Mutating a minibinder against a bacterial MIP18 family-like protein

The target was a bacterial MIP18 family-like domain-containing protein.

Target sequence: MGIRQQVIEQIRQCFDPEIPVNVYDLGLIYEVKVRKGVVNIEMTFTSESCPSAREIPNDIRSKVCSLDDVSECNFDIVWEPEWHPRMISEDARAELGIDEDAL

Starting binder: SKEELFKEAEEEIKKYVEKKFPGGNPNFLLLHFLIALGKLKRWIREGKVSEEEAVKKMEDFKKKYVPPKYSEKAHRDVEELIEELKREFGR

Folding the sequences together gives this model.
Amino acid sequence: MGIRQQVIEQIRQCFDPEIPVNVYDLGLIYEVKVRKGVVNIEMTFTSESCPSAREIPNDIRSKVCSLDDVSECNFDIVWEPEWHPRMISEDARAELGIDEDAL
Amino acid sequence: SKEELFKEAEEEIKKYVEKKFPGGNPNFLLLHFLIALGKLKRWIREGKVSEEEAVKKMEDFKKKYVPPKYSEKAHRDVEELIEELKREFGR
């Protein structure tokens, strides 16, 4: 398993406080880049005033930096494109009970 | 009972209200409506509630939980969910 995939697997261990779906499958992670042990994550929140804005990146950093080959984990918080429920992975939508026809 | 099922669907939407987003979060509200809709569709297929009852409940939820101050798009998004329910199960 490559280092980028190992990073993604750690991100899948991080959950939104209110939705029982990890933040990767929830569609909050727009990009993961790994170069020479430095992880750069482009991500969003459901709104600019989201109360969880600091907690989620801190949880991700802790888990990603537990990997032997990772020395640093940085975040770019972006607001475009705006998060939408259609960004939730197909498997997570099925687990939540969201019907594809409703999207 | 039907009352318990509809309460479960309502509690899903109330998770949004409990977060008390400053300035609102229409897409997060839409997510909770989508999950509630999924529950109602399943119960229609299982014969536990009728399409007419589910539509009424969704209309009641929209009135109660979608603030009038939200954008026209936000209101339209939830109305489209009600129309989808009618299209799937209506005659």

All structures and effects on binding described here came from computation, not experiment.

The first variant put leucine in place of the binder's Glu51 and tyrosine in place of Phe61, and was predicted to bind better than the starting design. Neither position, both in helix 3, touched the target steadily before or after, so any effect was presumably indirect. Elsewhere, binder Asn25 gained a backbone hydrogen bond with target Thr46 and binder Phe28 settled against target Trp83, while other contacts lapsed. The pair was carried forward as the parent sequence.

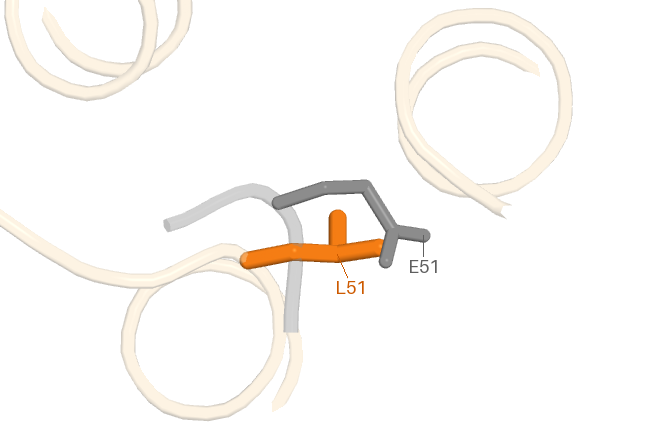
Leucine in place of Glu51, with no target residue near enough to draw; close-ups show old side chains in gray, new ones in orange and target residues in blue. These views use one predicted model apiece and draw its polar contacts as dashes; the text goes by what most predictions agree on, which may be fewer bonds.

With methionine in place of Leu30 and lysine in place of Leu37, predicted binding fell sharply. In helix 2, methionine rested against target Pro85, which leucine had only grazed, and position 37 stayed at the fringe of target Ala102. However, binder Leu34 lost Ala102, and the new bond to Thr46 disappeared. Neither mutation could be blamed individually.

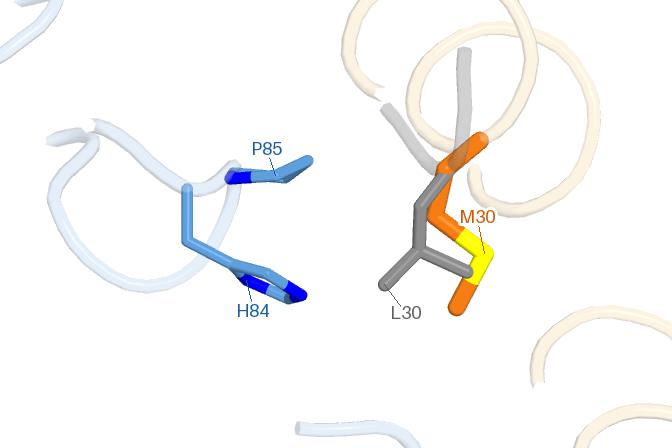
Methionine in place of Leu30, with target His84 and Pro85.

A variant with only isoleucine in place of Leu30 was also a far weaker binder in the model. The light touch on target His84 and Pro85 vanished, as did binder Pro22's hydrogen bond to target Ser49. Isoleucine branches close to the backbone and suits helices less well than leucine, which may have disturbed helix 2.

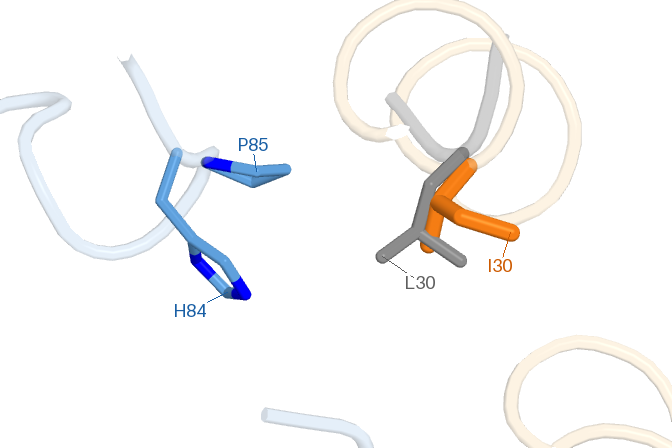
Isoleucine in place of Leu30, with target His84 and Pro85.

After leucine went in place of Asn27 and glutamine in place of Ile35, the binder was expected to hold on much more loosely than the parent sequence. Asn27 had hydrogen-bonded to the backbone of target Trp83, which a leucine side chain cannot do, and Ile35 had nestled against target Leu96 and Ile98, a greasy patch ill suited to glutamine. The variant could not be placed reliably on the target, and either change might have been responsible.

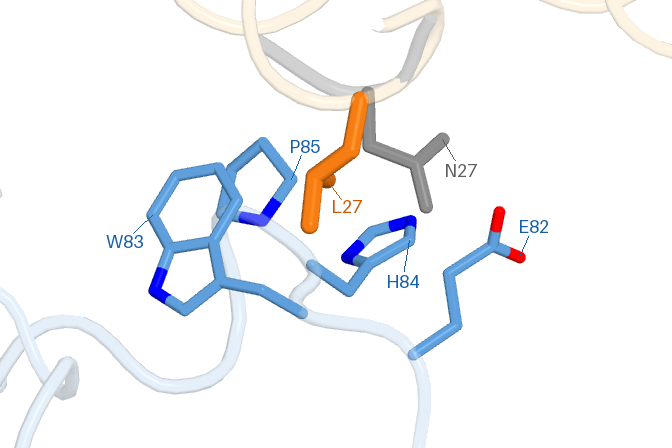
Leucine in place of Asn27, overlaid on the earlier design's pose, with target Glu82, Trp83, His84 and Pro85.

Leucine in place of Asn25, together with asparagine in place of Phe28, was likely very detrimental to binding. Asn25, in the loop before helix 2, had hydrogen-bonded to the backbones of target Thr46 and Trp83, while Phe28 lay against target Leu28, Phe45, Thr46 and Trp83. Exchanging polar and hydrophobic character plausibly mismatched both sites, though the resulting pose was too uncertain to tell.

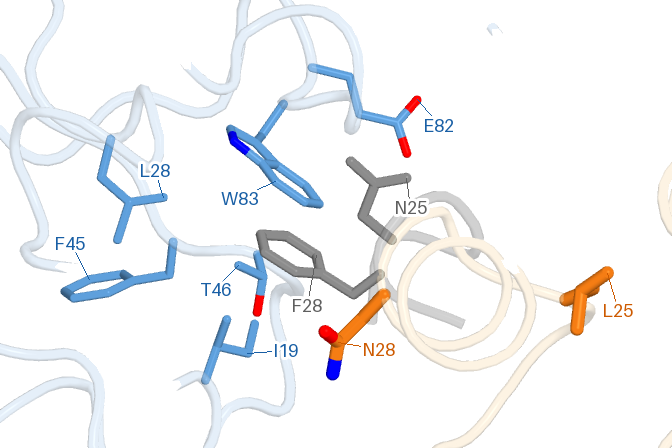
Asparagine in place of Phe28 and leucine in place of Asn25, with target residues including Phe45, Thr46, Glu82 and Trp83.

Tyrosine in place of Lys15 and phenylalanine in place of Leu34 sent predicted binding steeply down. Lys15, in helix 1, had merely brushed target Glu18, whereas Leu34 sat among target Pro85, Ile98, Ala102 and Leu103. A ring may have been too bulky there, but the mutations came together and gave no dependable pose.

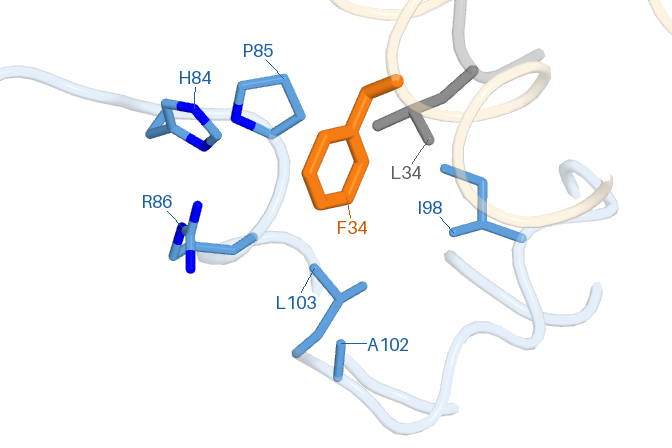
Phenylalanine in place of Leu34, with target residues including Pro85, Ile98, Ala102 and Leu103.

The variant with tyrosine in place of Arg45 was predicted to bind about as well as the parent sequence and was not kept. Arginine's salt bridge with target Asp99 gave way to no lasting contact, suggesting that this bridge contributed little.

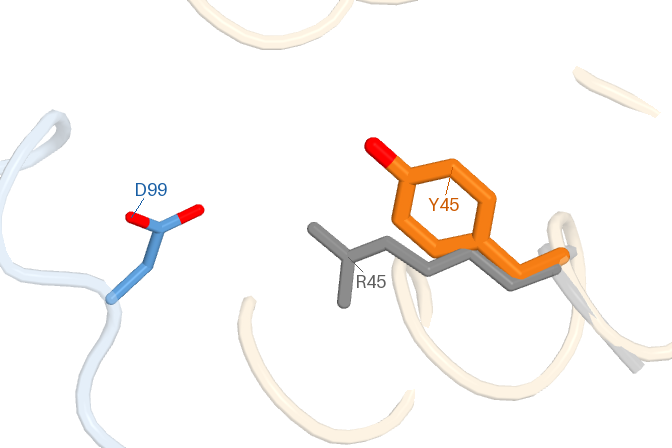
Tyrosine in place of Arg45, with target Asp99.

With alanine in place of Pro22 and methionine in place of His32, the modelled hold was looser. Alanine kept the backbone hydrogen bond to target Ser49, and methionine met target Ile19 as histidine had. Binder Asn25 lost its backbone bond with target Thr46, perhaps because the loop was less rigid without proline, although that mutation was not tested alone.

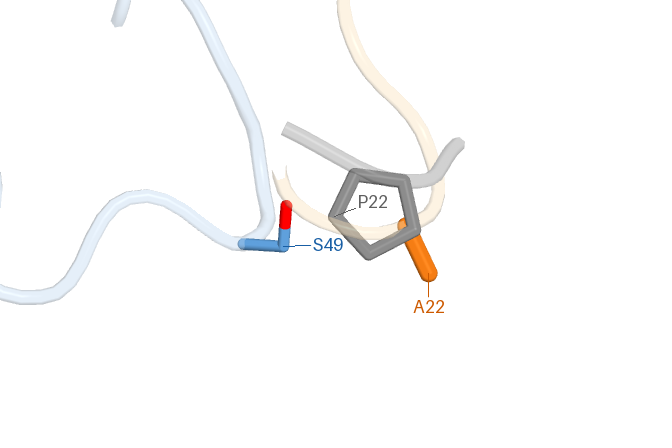
Alanine in place of Pro22, with target Ser49.

Asparagine in place of Lys20, combined with phenylalanine in place of Asn27, was likely to harm binding severely. The mutations removed the lysine that paired with target Glu18 and the amide that bonded to target Trp83's backbone. No trustworthy pose emerged, so the two losses could not be weighed.

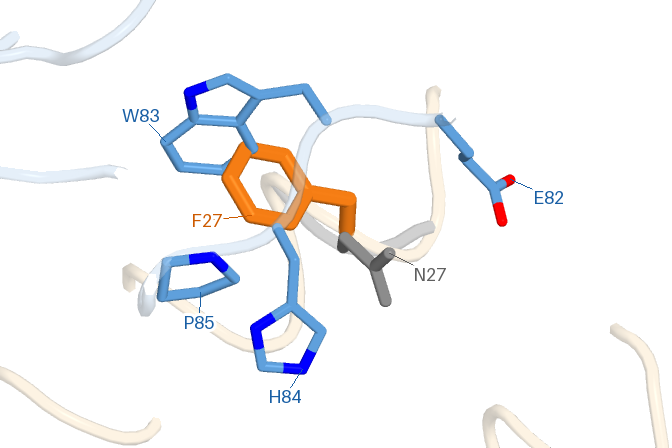
Phenylalanine in place of Asn27, overlaid on the earlier design's pose, with target Glu82, Trp83, His84 and Pro85.

Glutamine in place of Gly23 and phenylalanine in place of Ile35 lowered predicted binding greatly. Gly23 had skimmed target Ser47 from the loop, where glycine can allow turns that other residues resist. Phenylalanine might also have fitted poorly where Ile35 met target Leu96 and Ile98. The pose was too doubtful to settle either idea.

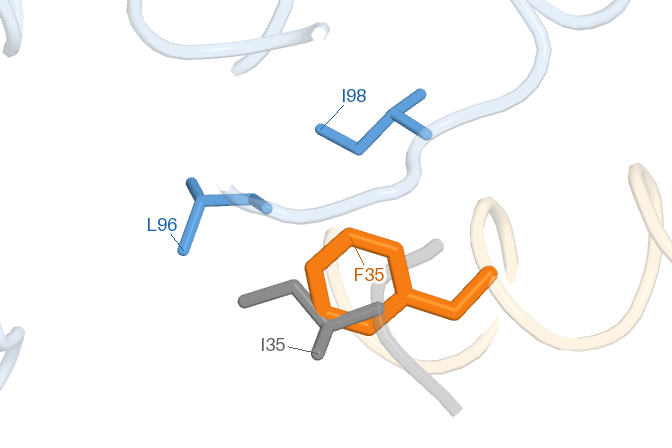
Phenylalanine in place of Ile35, with target Leu96 and Ile98.

The variant carrying histidine in place of Asn25 came out neither stronger nor weaker in the prediction, and the parent sequence stayed. Histidine still leaned on target Glu82 but lost the hydrogen bonds to target Thr46 and Trp83, while binder Lys19 picked up target Glu18. Those bonds were apparently not essential on their own.

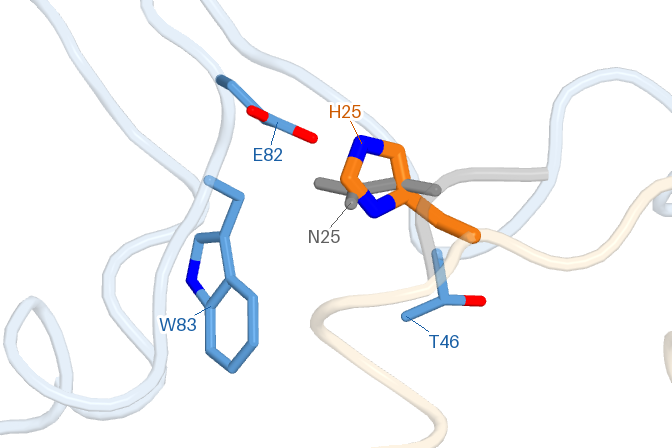
Histidine in place of Asn25, with target Thr46, Glu82 and Trp83.

After proline went in place of Phe28 and methionine in place of His32, the computed grip was far looser. Proline reached target Thr46 and Trp83 but no longer Leu28 or Phe45, methionine retained target Ile19, and the binder's loop let go of target Thr46, Ser49 and Cys50. The same methionine had accompanied a smaller drop earlier, which cast suspicion on the helix-disrupting proline without proving it responsible.

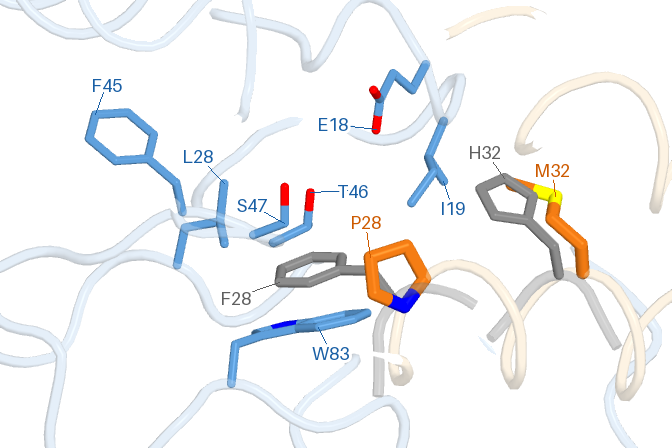
Proline in place of Phe28 and methionine in place of His32, with target residues including Ile19, Phe45, Thr46 and Trp83.

Leucine in place of Ile35 was likely to be strongly detrimental. It still touched target Leu96 and Ile98, so local contacts did not explain the drop. The distant loop again lost its links to target Thr46, Ser49 and Cys50, hinting that isoleucine's exact shape helped seat the whole binder.

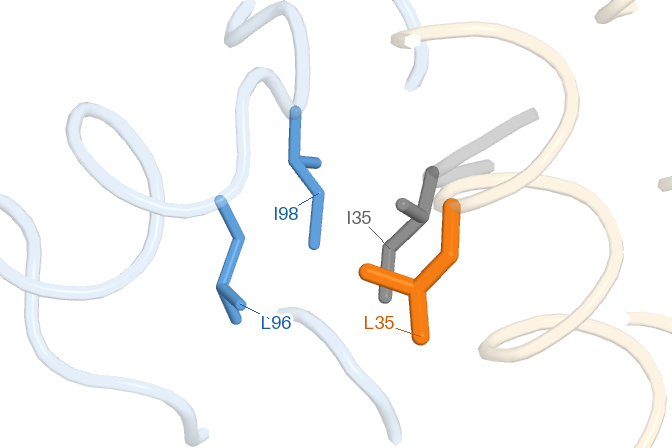
Leucine in place of Ile35, with target Leu96 and Ile98.

With histidine alone in place of Asn27, predicted binding dropped a long way. Histidine touched target Trp83 but lost the hydrogen bond to its backbone and the contact with target His84. Polarity was apparently not enough, and a need for asparagine's small amide would also fit the leucine and phenylalanine variants.

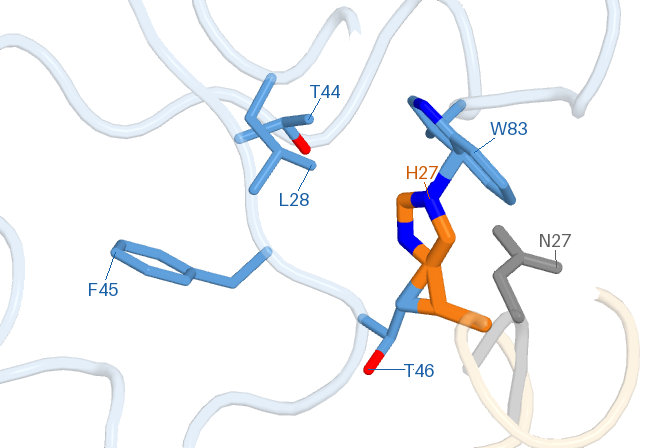
Histidine in place of Asn27, the old binder overlaid on the new pose, with target residues including Phe45, Thr46 and Trp83.

The variant with asparagine in place of Glu84 was predicted to be the stronger binder. In helix 4, glutamate had held a negative charge near target Asp101. Neutral asparagine hydrogen-bonded to that residue's backbone and tucked against target Ala102, probably turning repulsion into attraction. This variant became the parent sequence.

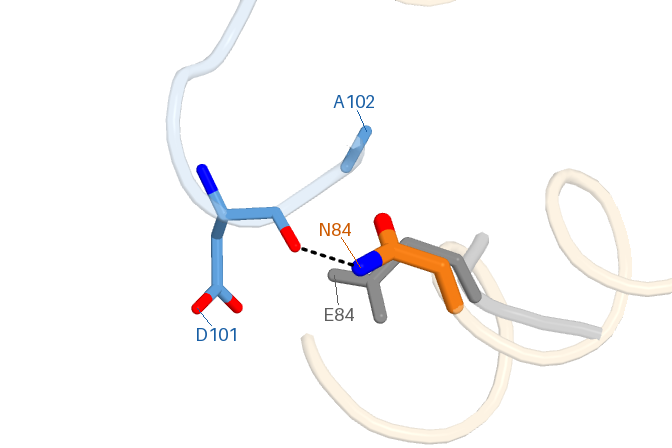
Asparagine in place of Glu84, with target Asp101 and Ala102.

With leucine in place of Phe28, the binder was expected to hold on about as tightly as its new parent sequence, which was retained. Firm contact with target Thr46 and Trp83 became glancing, while binder Asn25 gained a hydrogen bond to Thr46's backbone. A smaller hydrophobic side chain seemed sufficient here.

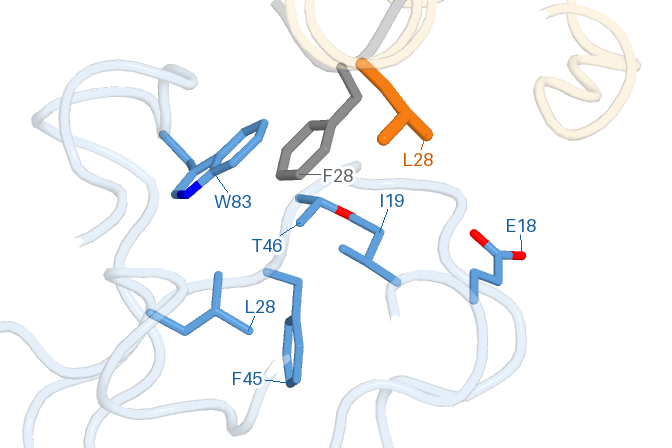
Leucine in place of Phe28, with target residues including Ile19, Thr46 and Trp83.

Asparagine in place of Glu88 was likely neutral for binding and was not adopted. It removed a negative charge near target Asp99 and Asp101 and hydrogen-bonded to Asp101, which also gained a salt bridge with binder Lys41. These favorable-looking contacts did not explain the unchanged outcome.

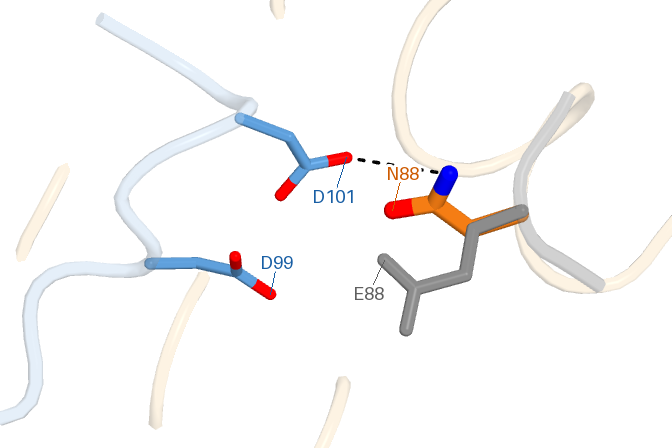
Asparagine in place of Glu88, with target Asp99 and Asp101.

The best design overall carried leucine in place of Glu51, tyrosine in place of Phe61 and asparagine in place of Glu84. It had a confidently modelled interface and was predicted to bind far better than the start.

Final binder: SKEELFKEAEEEIKKYVEKKFPGGNPNFLLLHFLIALGKLKRWIREGKVSLEEAVKKMEDYKKKYVPPKYSEKAHRDVEELIENLKREFGR

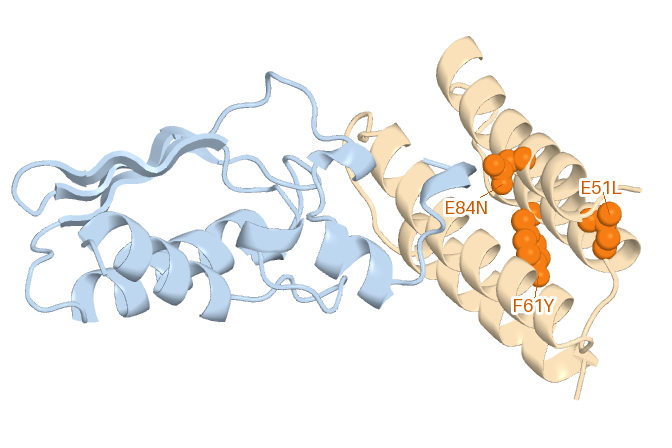
The final complex, with the target in pale blue, the binder in pale orange and side chains that differ from the start as orange spheres.

For this target, the predictions favored an interface carried by the binder's helix 2. It needed asparagine at 27 for the backbone of target Trp83, phenylalanine or leucine at 28 beside target Thr46 and Trp83, and isoleucine at 35 against target Leu96 and Ile98. Leu30 was best left alone despite its slight contact. Leu31, never mutated, covered target Ile19, Trp83 and Ile88, and Leu34 added hydrophobic contact with target Pro85, Ile98 and Ala102.

Near target Asp101, the predictions preferred a neutral hydrogen-bonding side chain to an acidic one at binder position 84, while the same swap at 88 made little difference. Positions 25 and 45 tolerated histidine and tyrosine, respectively. The changes to avoid were proline or asparagine at 28 and aromatic rings at 27, 34 or 35, all seen in paired mutations, along with even modest substitutions at 27, 30 and 35, each of which was enough alone to cut predicted binding sharply.